# Tuning a helical minibinder against a Nocardia DUF6907 protein

The target was a DUF6907 domain-containing protein from Nocardia, or possibly one domain of it. Its binding site combined a helix with a largely hydrophobic face, neighbouring strands and a loop bearing several charges. The structures and binding effects described here all came from prediction, and none was measured.

Target sequence: MTTQDQVNDELARARNCPAWCTRHRDPDEPDASHTHYGTPIDFELADQRLEGRASLVLVANDYPDGSARQHEISLRISGTEKVAWKLEETDDFLDAMRTLINQVRD

Starting binder sequence: MEELFEELERILLAYLRGEISDEELNEAFQDLIDRVYRVAKENGMSDEEPQKFIGWMYFMRYQVKKERERQRRRQ

Modelled complex:
Amino acid sequence: MTTQDQVNDELARARNCPAWCTRHRDPDEPDASHTHYGTPIDFELADQRLEGRASLVLVANDYPDGSARQHEISLRISGTEKVAWKLEETDDFLDAMRTLINQVRD
Amino acid sequence: MEELFEELERILLAYLRGEISDEELNEAFQDLIDRVYRVAKENGMSDEEPQKFIGWMYFMRYQVKKERERQRRRQ
Repeated sequence: MTTQDQVNDELARARNCPAWCTRHRDPDEPDASHTHYGTPIDFELADQRLEGRASLVLVANDYPDGSARQHEISLRISGTEKVAWKLEETDDFLDAMRTLINQVRD
Repeated sequence: MEELFEELERILLAYLRGEISDEELNEAFQDLIDRVYRVAKENGMSDEEPQKFIGWMYFMRYQVKKERERQRRRQ
């Protein structure tokens, strides 16, 4: 184990990563968040306006001001975030999807 | 935006029930996307808001297409 590996391990512990975190980004400014990323859920887009593979990724941000951890769902196209929803914004869509599918399953 | 969400639900449910074809789903979906951009423009919204709604529309369409494929395999 190298000295850089020891530094990285200590940083990961200091970051307070949630159990689902598979990747993180350190802040590059004093006010910036520590950002945690979950395992992406990949799917294919079939629309001429948005090309490539899409992924939905759970994101959490920890801010130095002690505010509560903020969760978002990020839609990324070819590795670039296009939009993000606060977790609260997705509840209606998720409920609608469950309800629609349940209506057609025996 | 509530009216647009209700229309999205109607389109997706009609597809899940087999009342519209894949081609009809895609056409109705494109018409709704155009309407979302039009409503956003008329209300002076930034691009972020319509993109959020449309992003979720793509995910929901993907999910209902997967469910229809599952149904077809079991028939």

The binder had 75 residues and three helices. Helix 1 lay against the target's helix near A96 and L100, helix 2 approached the target's E44 to R49 loop, and helix 3 crossed the site from the target's W85 to its R105. A script chose the swaps, all in the binder. Each mutant was built on and compared with the working design, meaning the best one up to that point.

## Helices 2 and 3 along the target's loop

The first mutant carried Y58->N in helix 3, where the tyrosine had rested against the target's L45 and L50. The swap was predicted to be beneficial and was carried forward. N58 still touched L45 and formed a hydrogen bond to the backbone of the target's A46. The binder's I33, F59 and R61 gained contacts, while its K52 lost a backbone hydrogen bond to the target's W85. A short amide probably suited the loop's exposed backbone and let neighbouring residues settle closer.

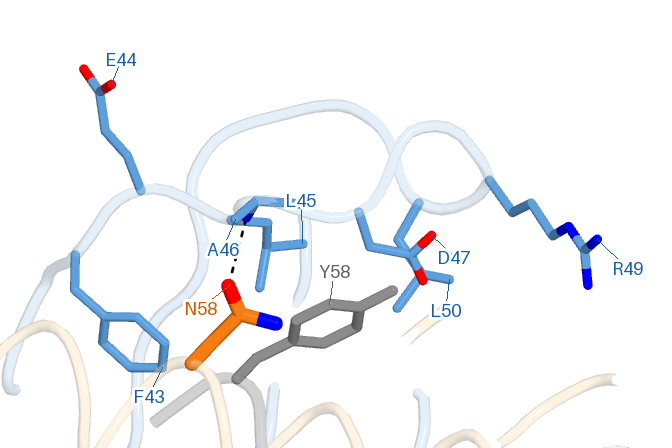
Y58->N near the target's L45, A46 and L50, with the old side chain gray, the new one orange and target residues blue. Dashes in these pictures mark polar contacts in a single prediction; a bond that most other predictions lack is treated as absent in the text.

The next mutant combined Q30->N, W56->M and Y62->W. Q30 had grazed the target's A46, D47 and Q48; W56 had nestled among its I73, W85, T90, F93 and L94; and Y62 had covered its I41 and F43. Together the swaps were predicted to be strongly deleterious and were dropped. The binder could no longer be placed reliably, and no single swap could be blamed.

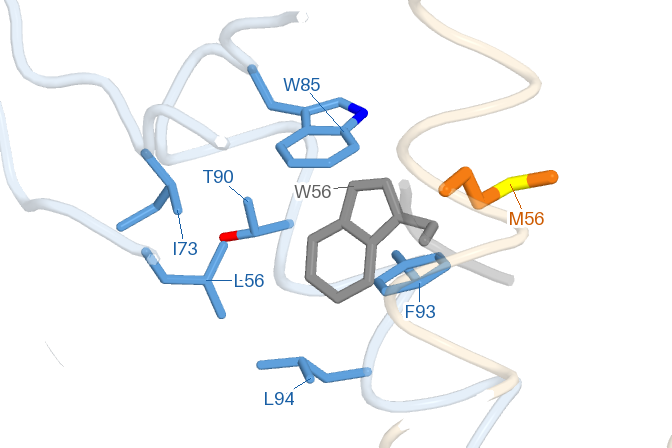
W56->M among the target's I73, W85, T90, F93 and L94.

Q51->R altered a helix 3 residue that had only brushed the target's V83. This swap was predicted to be severely deleterious and was discarded. No dependable complex emerged to explain why, but a long, positive side chain may have been unwelcome near the target's R49 and K82.

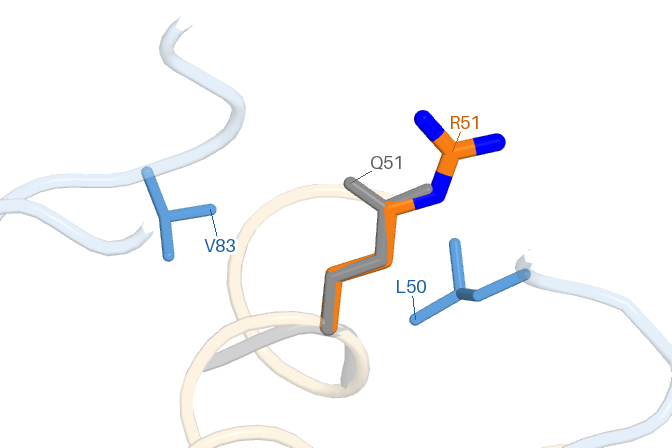
Q51->R overlaid on the working design's pose, near the target's L50 and V83.

Y37->L and G55->N were tried together. Y37 had hydrogen-bonded to the target's D47 and leaned on its R49, while G55 had lightly touched its L75. The pair was predicted to be highly deleterious and was not kept. With the binding geometry uncertain, either the lost hydrogen bond or crowding where glycine had been might have been responsible.

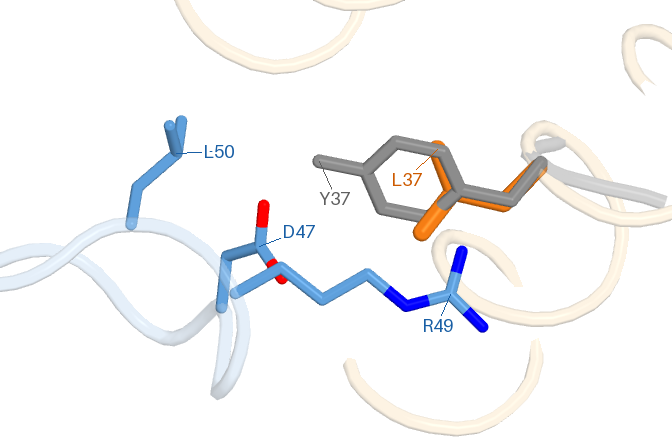
Y37->L overlaid on the working design's pose, beside the target's D47, R49 and L50.

## Helix 3 over the target's strands

W56->M was then tested alone, replacing the large ring that met the target's I73, W85, T90, F93 and L94. It was predicted to be beneficial and joined the working design. M56 retained W85, T90 and F93 but gave up I73 and L94. A flexible hydrophobic chain may have fitted this pocket with less strain than a rigid ring. The earlier triple mutant's poor showing therefore seemed to involve Q30->N or Y62->W.

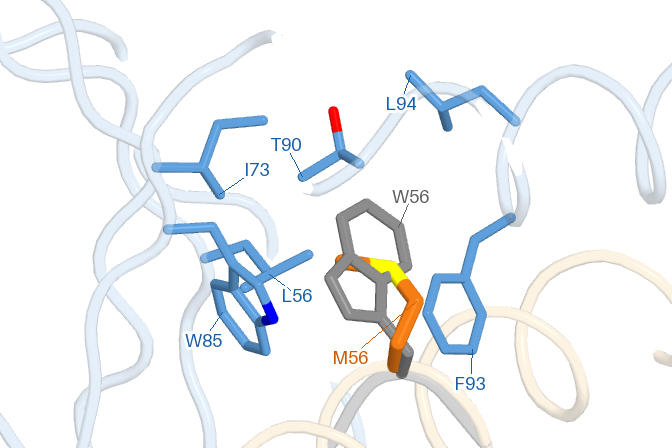
W56->M in the pocket lined by the target's W85, T90 and F93.

Another mutant brought together Y37->L, K52->Y and M56->Y. Y37 had engaged the target's D47 and R49, and M56 its W85, T90 and F93. K52 had lain across the target's V83 and W85 and formed a salt bridge with its E89. The combination was predicted to be strongly deleterious and was rejected. It yielded no trustworthy arrangement, though removing the lysine's charge and placing two aromatic rings near W85 were both plausible causes.

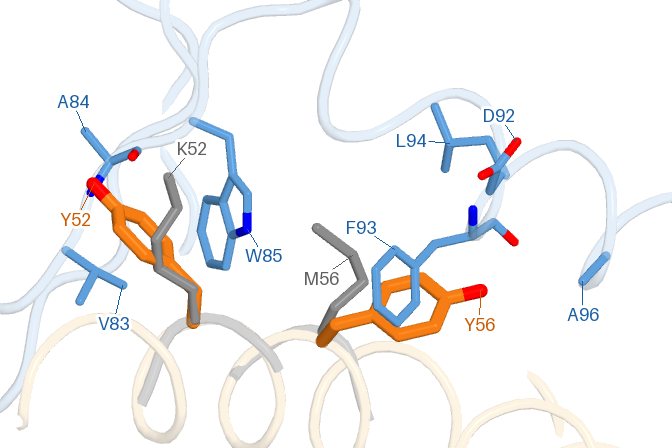
K52->Y and M56->Y overlaid on the working design's pose, near the target's V83, W85 and F93.

Y37->L next appeared with Q51->E and F59->V. Y37 still held the target's D47 and R49, Q51 skimmed its K82 and V83, and F59 contacted its I41, F43 and L56. This mutant was predicted to be beneficial, and all three swaps were kept. E51 formed a salt bridge with the target's R49, L37 hardly reached that arginine, and V59 retained the target's L56.

The new charge pair was an appealing explanation, consistent with the poor result for arginine at 51, but it was not isolated. Y37's hydrogen bond was evidently dispensable here, which shifted suspicion in the earlier Y37->L mutants toward the accompanying swaps.

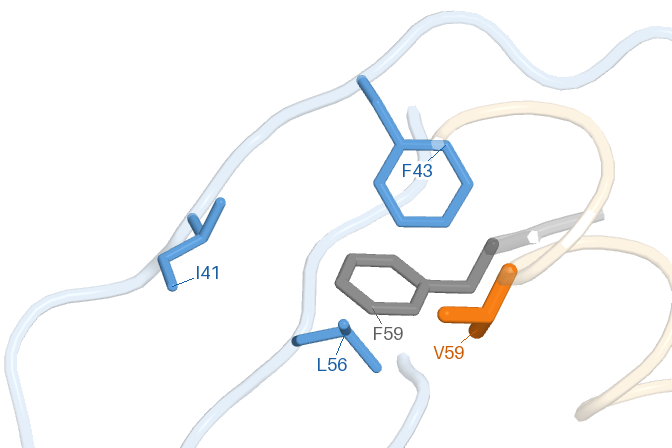
F59->V beside the target's I41, F43 and L56.

## The rim and the patch around the target's F93

L8->T, L37->H and R70->K changed one residue in each helix. L8 had been marginally in touch with the target's F93, and L37 with its R49; R70 had lain against its R105 despite their like charges. The set was predicted to be severely deleterious and was abandoned. The complex became too uncertain to interpret, and those modest contacts did not explain the size of the loss.

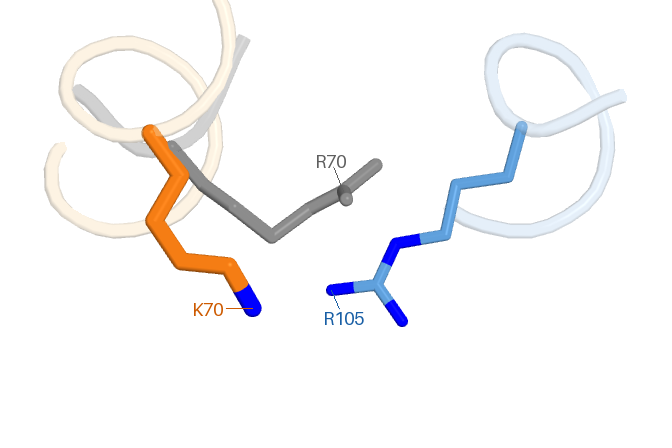
R70->K overlaid on the working design's pose, next to the target's R105.

M60->I changed a helix 3 side chain seated on the target's F93 and M97. Although it preserved hydrophobicity, the swap was predicted to be highly deleterious, so methionine stayed. No reliable binding mode remained. Isoleucine branches close to the backbone, and it may have lacked the reach and flexibility this patch required.

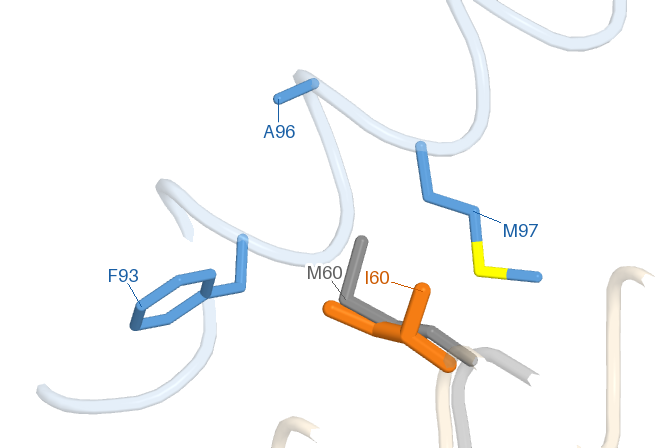
M60->I near the target's F93, A96 and M97.

In helix 2, N26->D replaced an amide that had just reached the target's A46. The swap was predicted to be strongly deleterious and was set aside. The binder's placement became uncertain, which so faint a contact could not explain. Repulsion from the target's acidic E44 and D47 was one possibility.

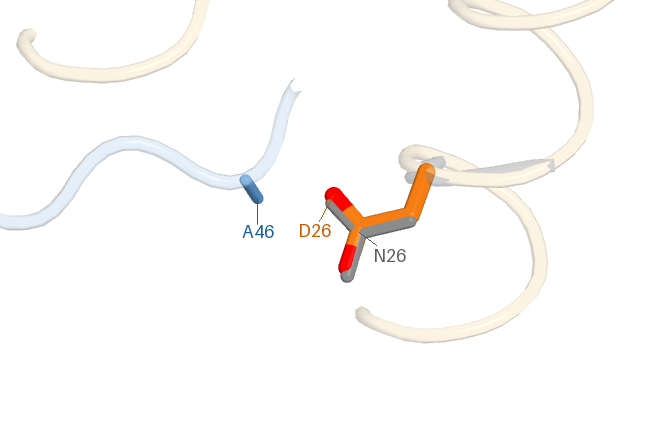
N26->D overlaid on the working design's pose, near the target's A46.

E51->D and K52->A shortened two adjacent residues. E51 had paired with the target's R49, while K52 had paired with its E89, lain against its W85 and regained the backbone hydrogen bond there. This mutant was predicted to be severely deleterious and went no further. No credible complex was obtained. Alanine could not form a salt bridge and aspartate may have fallen short of R49, but their effects could not be separated.

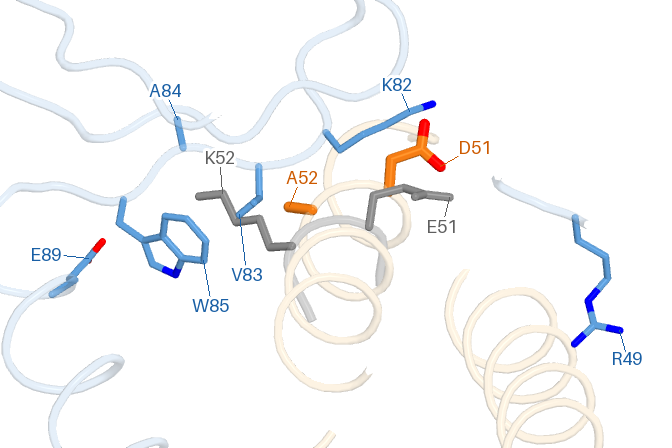
E51->D and K52->A near the target's R49, W85 and E89.

R35->K was coupled with Q63->M. R35 had made no consistent contact with the target, and Q63 had only grazed its M97. The pair was predicted to be beneficial, and both swaps entered the working design. K35 likewise stayed clear of the target, whereas M63 settled onto its F93 and M97, and the binder's F29 picked up the target's A46. Better coverage of the hydrophobic patch was the likelier reason, although Q63->M was never tested alone.

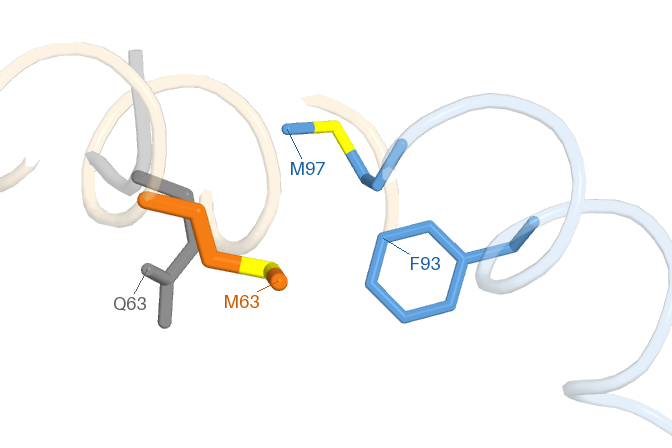
Q63->M beside the target's F93 and M97.

## The loop-facing residues and the flanks of helix 3

Q30->N was tested by itself, at a stage when the glutamine rested on the target's Q48 and hydrogen-bonded to its backbone. It was predicted to be deleterious, and Q30 was retained. N30 preserved both interactions, but the binder's F29 lost the target's A46, while its I33 gained the target's R49 and its E51 paired with the target's K82. The shorter chain may have shifted helix 2, though the contacts offered no clear explanation.

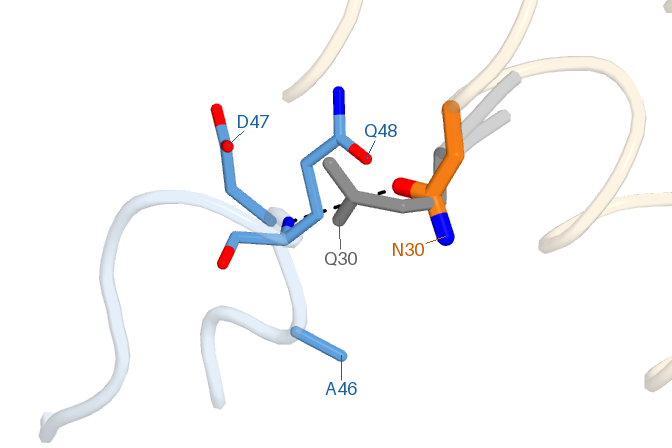
Q30->N alongside the target's A46, D47 and Q48.

F29->I exchanged the aromatic ring that lay on the target's A46 for a branched aliphatic chain. The swap was predicted to be neutral, so the working design stood. I29 kept the A46 contact, suggesting that either hydrophobic residue could serve. The binder's E51 gained a salt bridge with the target's K82 and moved away from its D47, without evident net benefit.

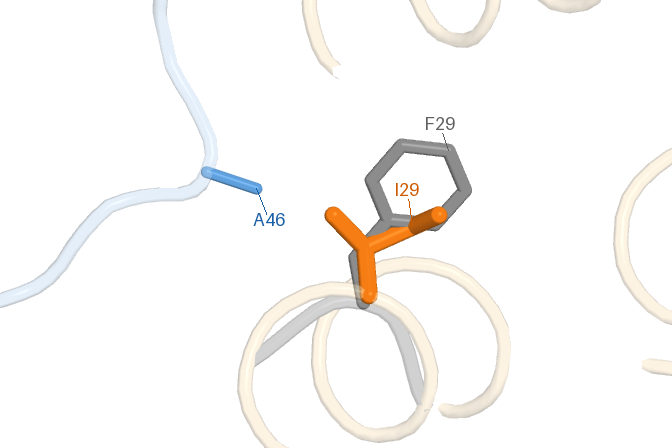
F29->I against the target's A46.

M1->L and V64->S came as a pair. M1 had no lasting contact with the target, while V64 had sat against its M97. The mutant was predicted to be deleterious and was not adopted. L1 remained outside the interface, and S64 scarcely met M97. The binder's F29 and I33 lost the target's A46 and D47, respectively, although I33 and M63 found other contacts. A small polar residue probably covered M97 poorly, but M1->L could not be ruled out.

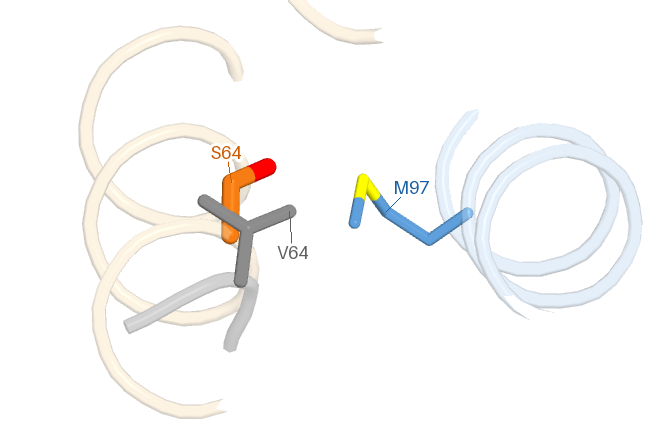
V64->S next to the target's M97.

R61->A trimmed an arginine that had hydrogen-bonded to the backbone of the target's E44 and lain along its A46. This was predicted to be deleterious, and the arginine stayed. A61 lost the hydrogen bond and nearly all contact with A46. The binder's Q30 and I33 made new loop contacts, but these apparently did not replace the long side chain's hold.

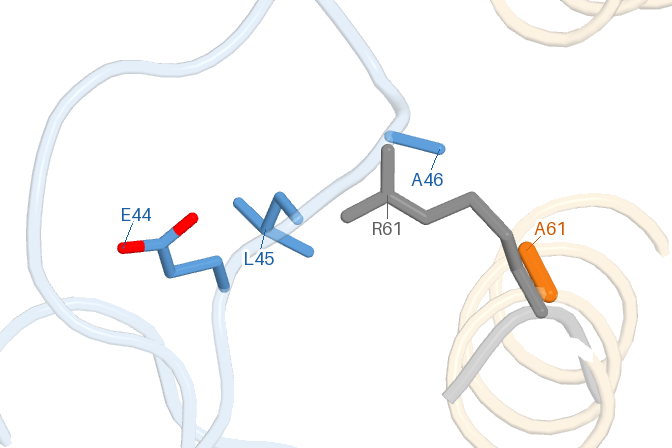
R61->A near the target's E44, L45 and A46.

P50->V replaced a helix 3 proline that had not regularly touched the target. The swap was predicted to be deleterious and was left out. V50 made no persistent contact either, so the interface did not explain the result. Proline may have helped shape the start of the helix.

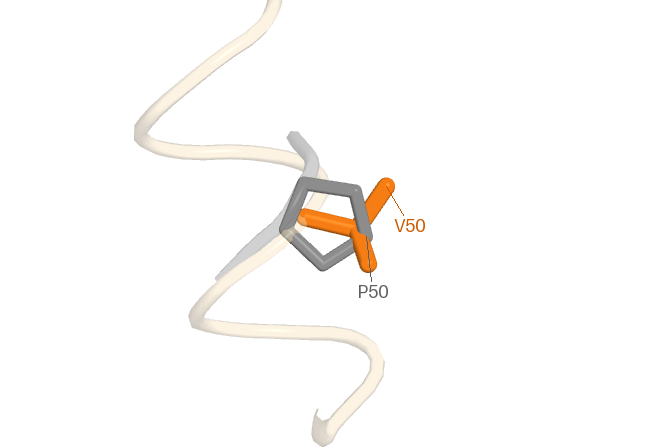
P50->V, with no target residue close enough to be drawn.

## The whole interface

The best design overall carried R35->K, Y37->L, Q51->E, W56->M, Y58->N, F59->V and Q63->M. It was predicted to be a large improvement on the start, with a confidently modelled interface.

Final binder sequence: MEELFEELERILLAYLRGEISDEELNEAFQDLIDKVLRVAKENGMSDEEPEKFIGMMNVMRYMVKKERERQRRRQ

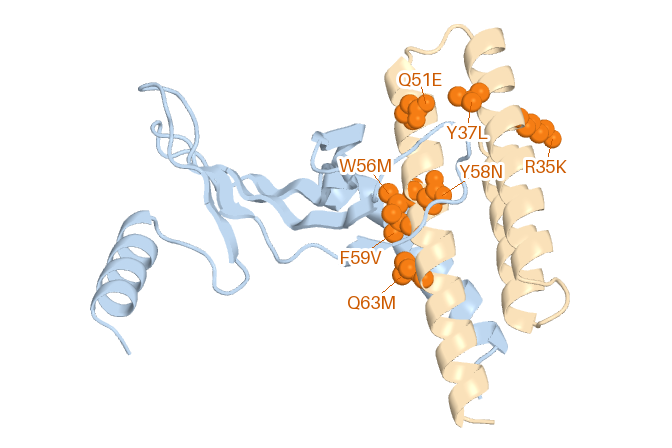
The final complex, with the target pale blue, the binder pale orange and side chains that differ from the start as orange spheres.

## What this target wants from a binder

At the centre, the predictions favored flexible hydrophobic side chains: methionine at binder positions 56, 60 and probably 63 around the target's F93, with V64 covering its M97. The binder's V59 met the target's L56 and F93, and its Y62 covered the target's I41 and F43. Leucines 12, 13 and 16 of the binder surrounded the target's L100, although they were never varied.

Along the target's loop, the predictions favored side chains that hydrogen-bond to its backbone, namely the binder's Q30, N58 and R61, plus a hydrophobic residue at 29. The favored design also matched charges at the edges, pairing the binder's E51, K52 and the unvaried E67 with the target's R49, E89 and R105, respectively.

Single swaps argued against arginine at binder position 51, aspartate at 26, isoleucine at 60, shortening Q30 or R61, and valine in place of P50. Replacing K52, enlarging G55 or Y62, and putting serine at 64 were disfavored only in combinations, so those cautions were less certain.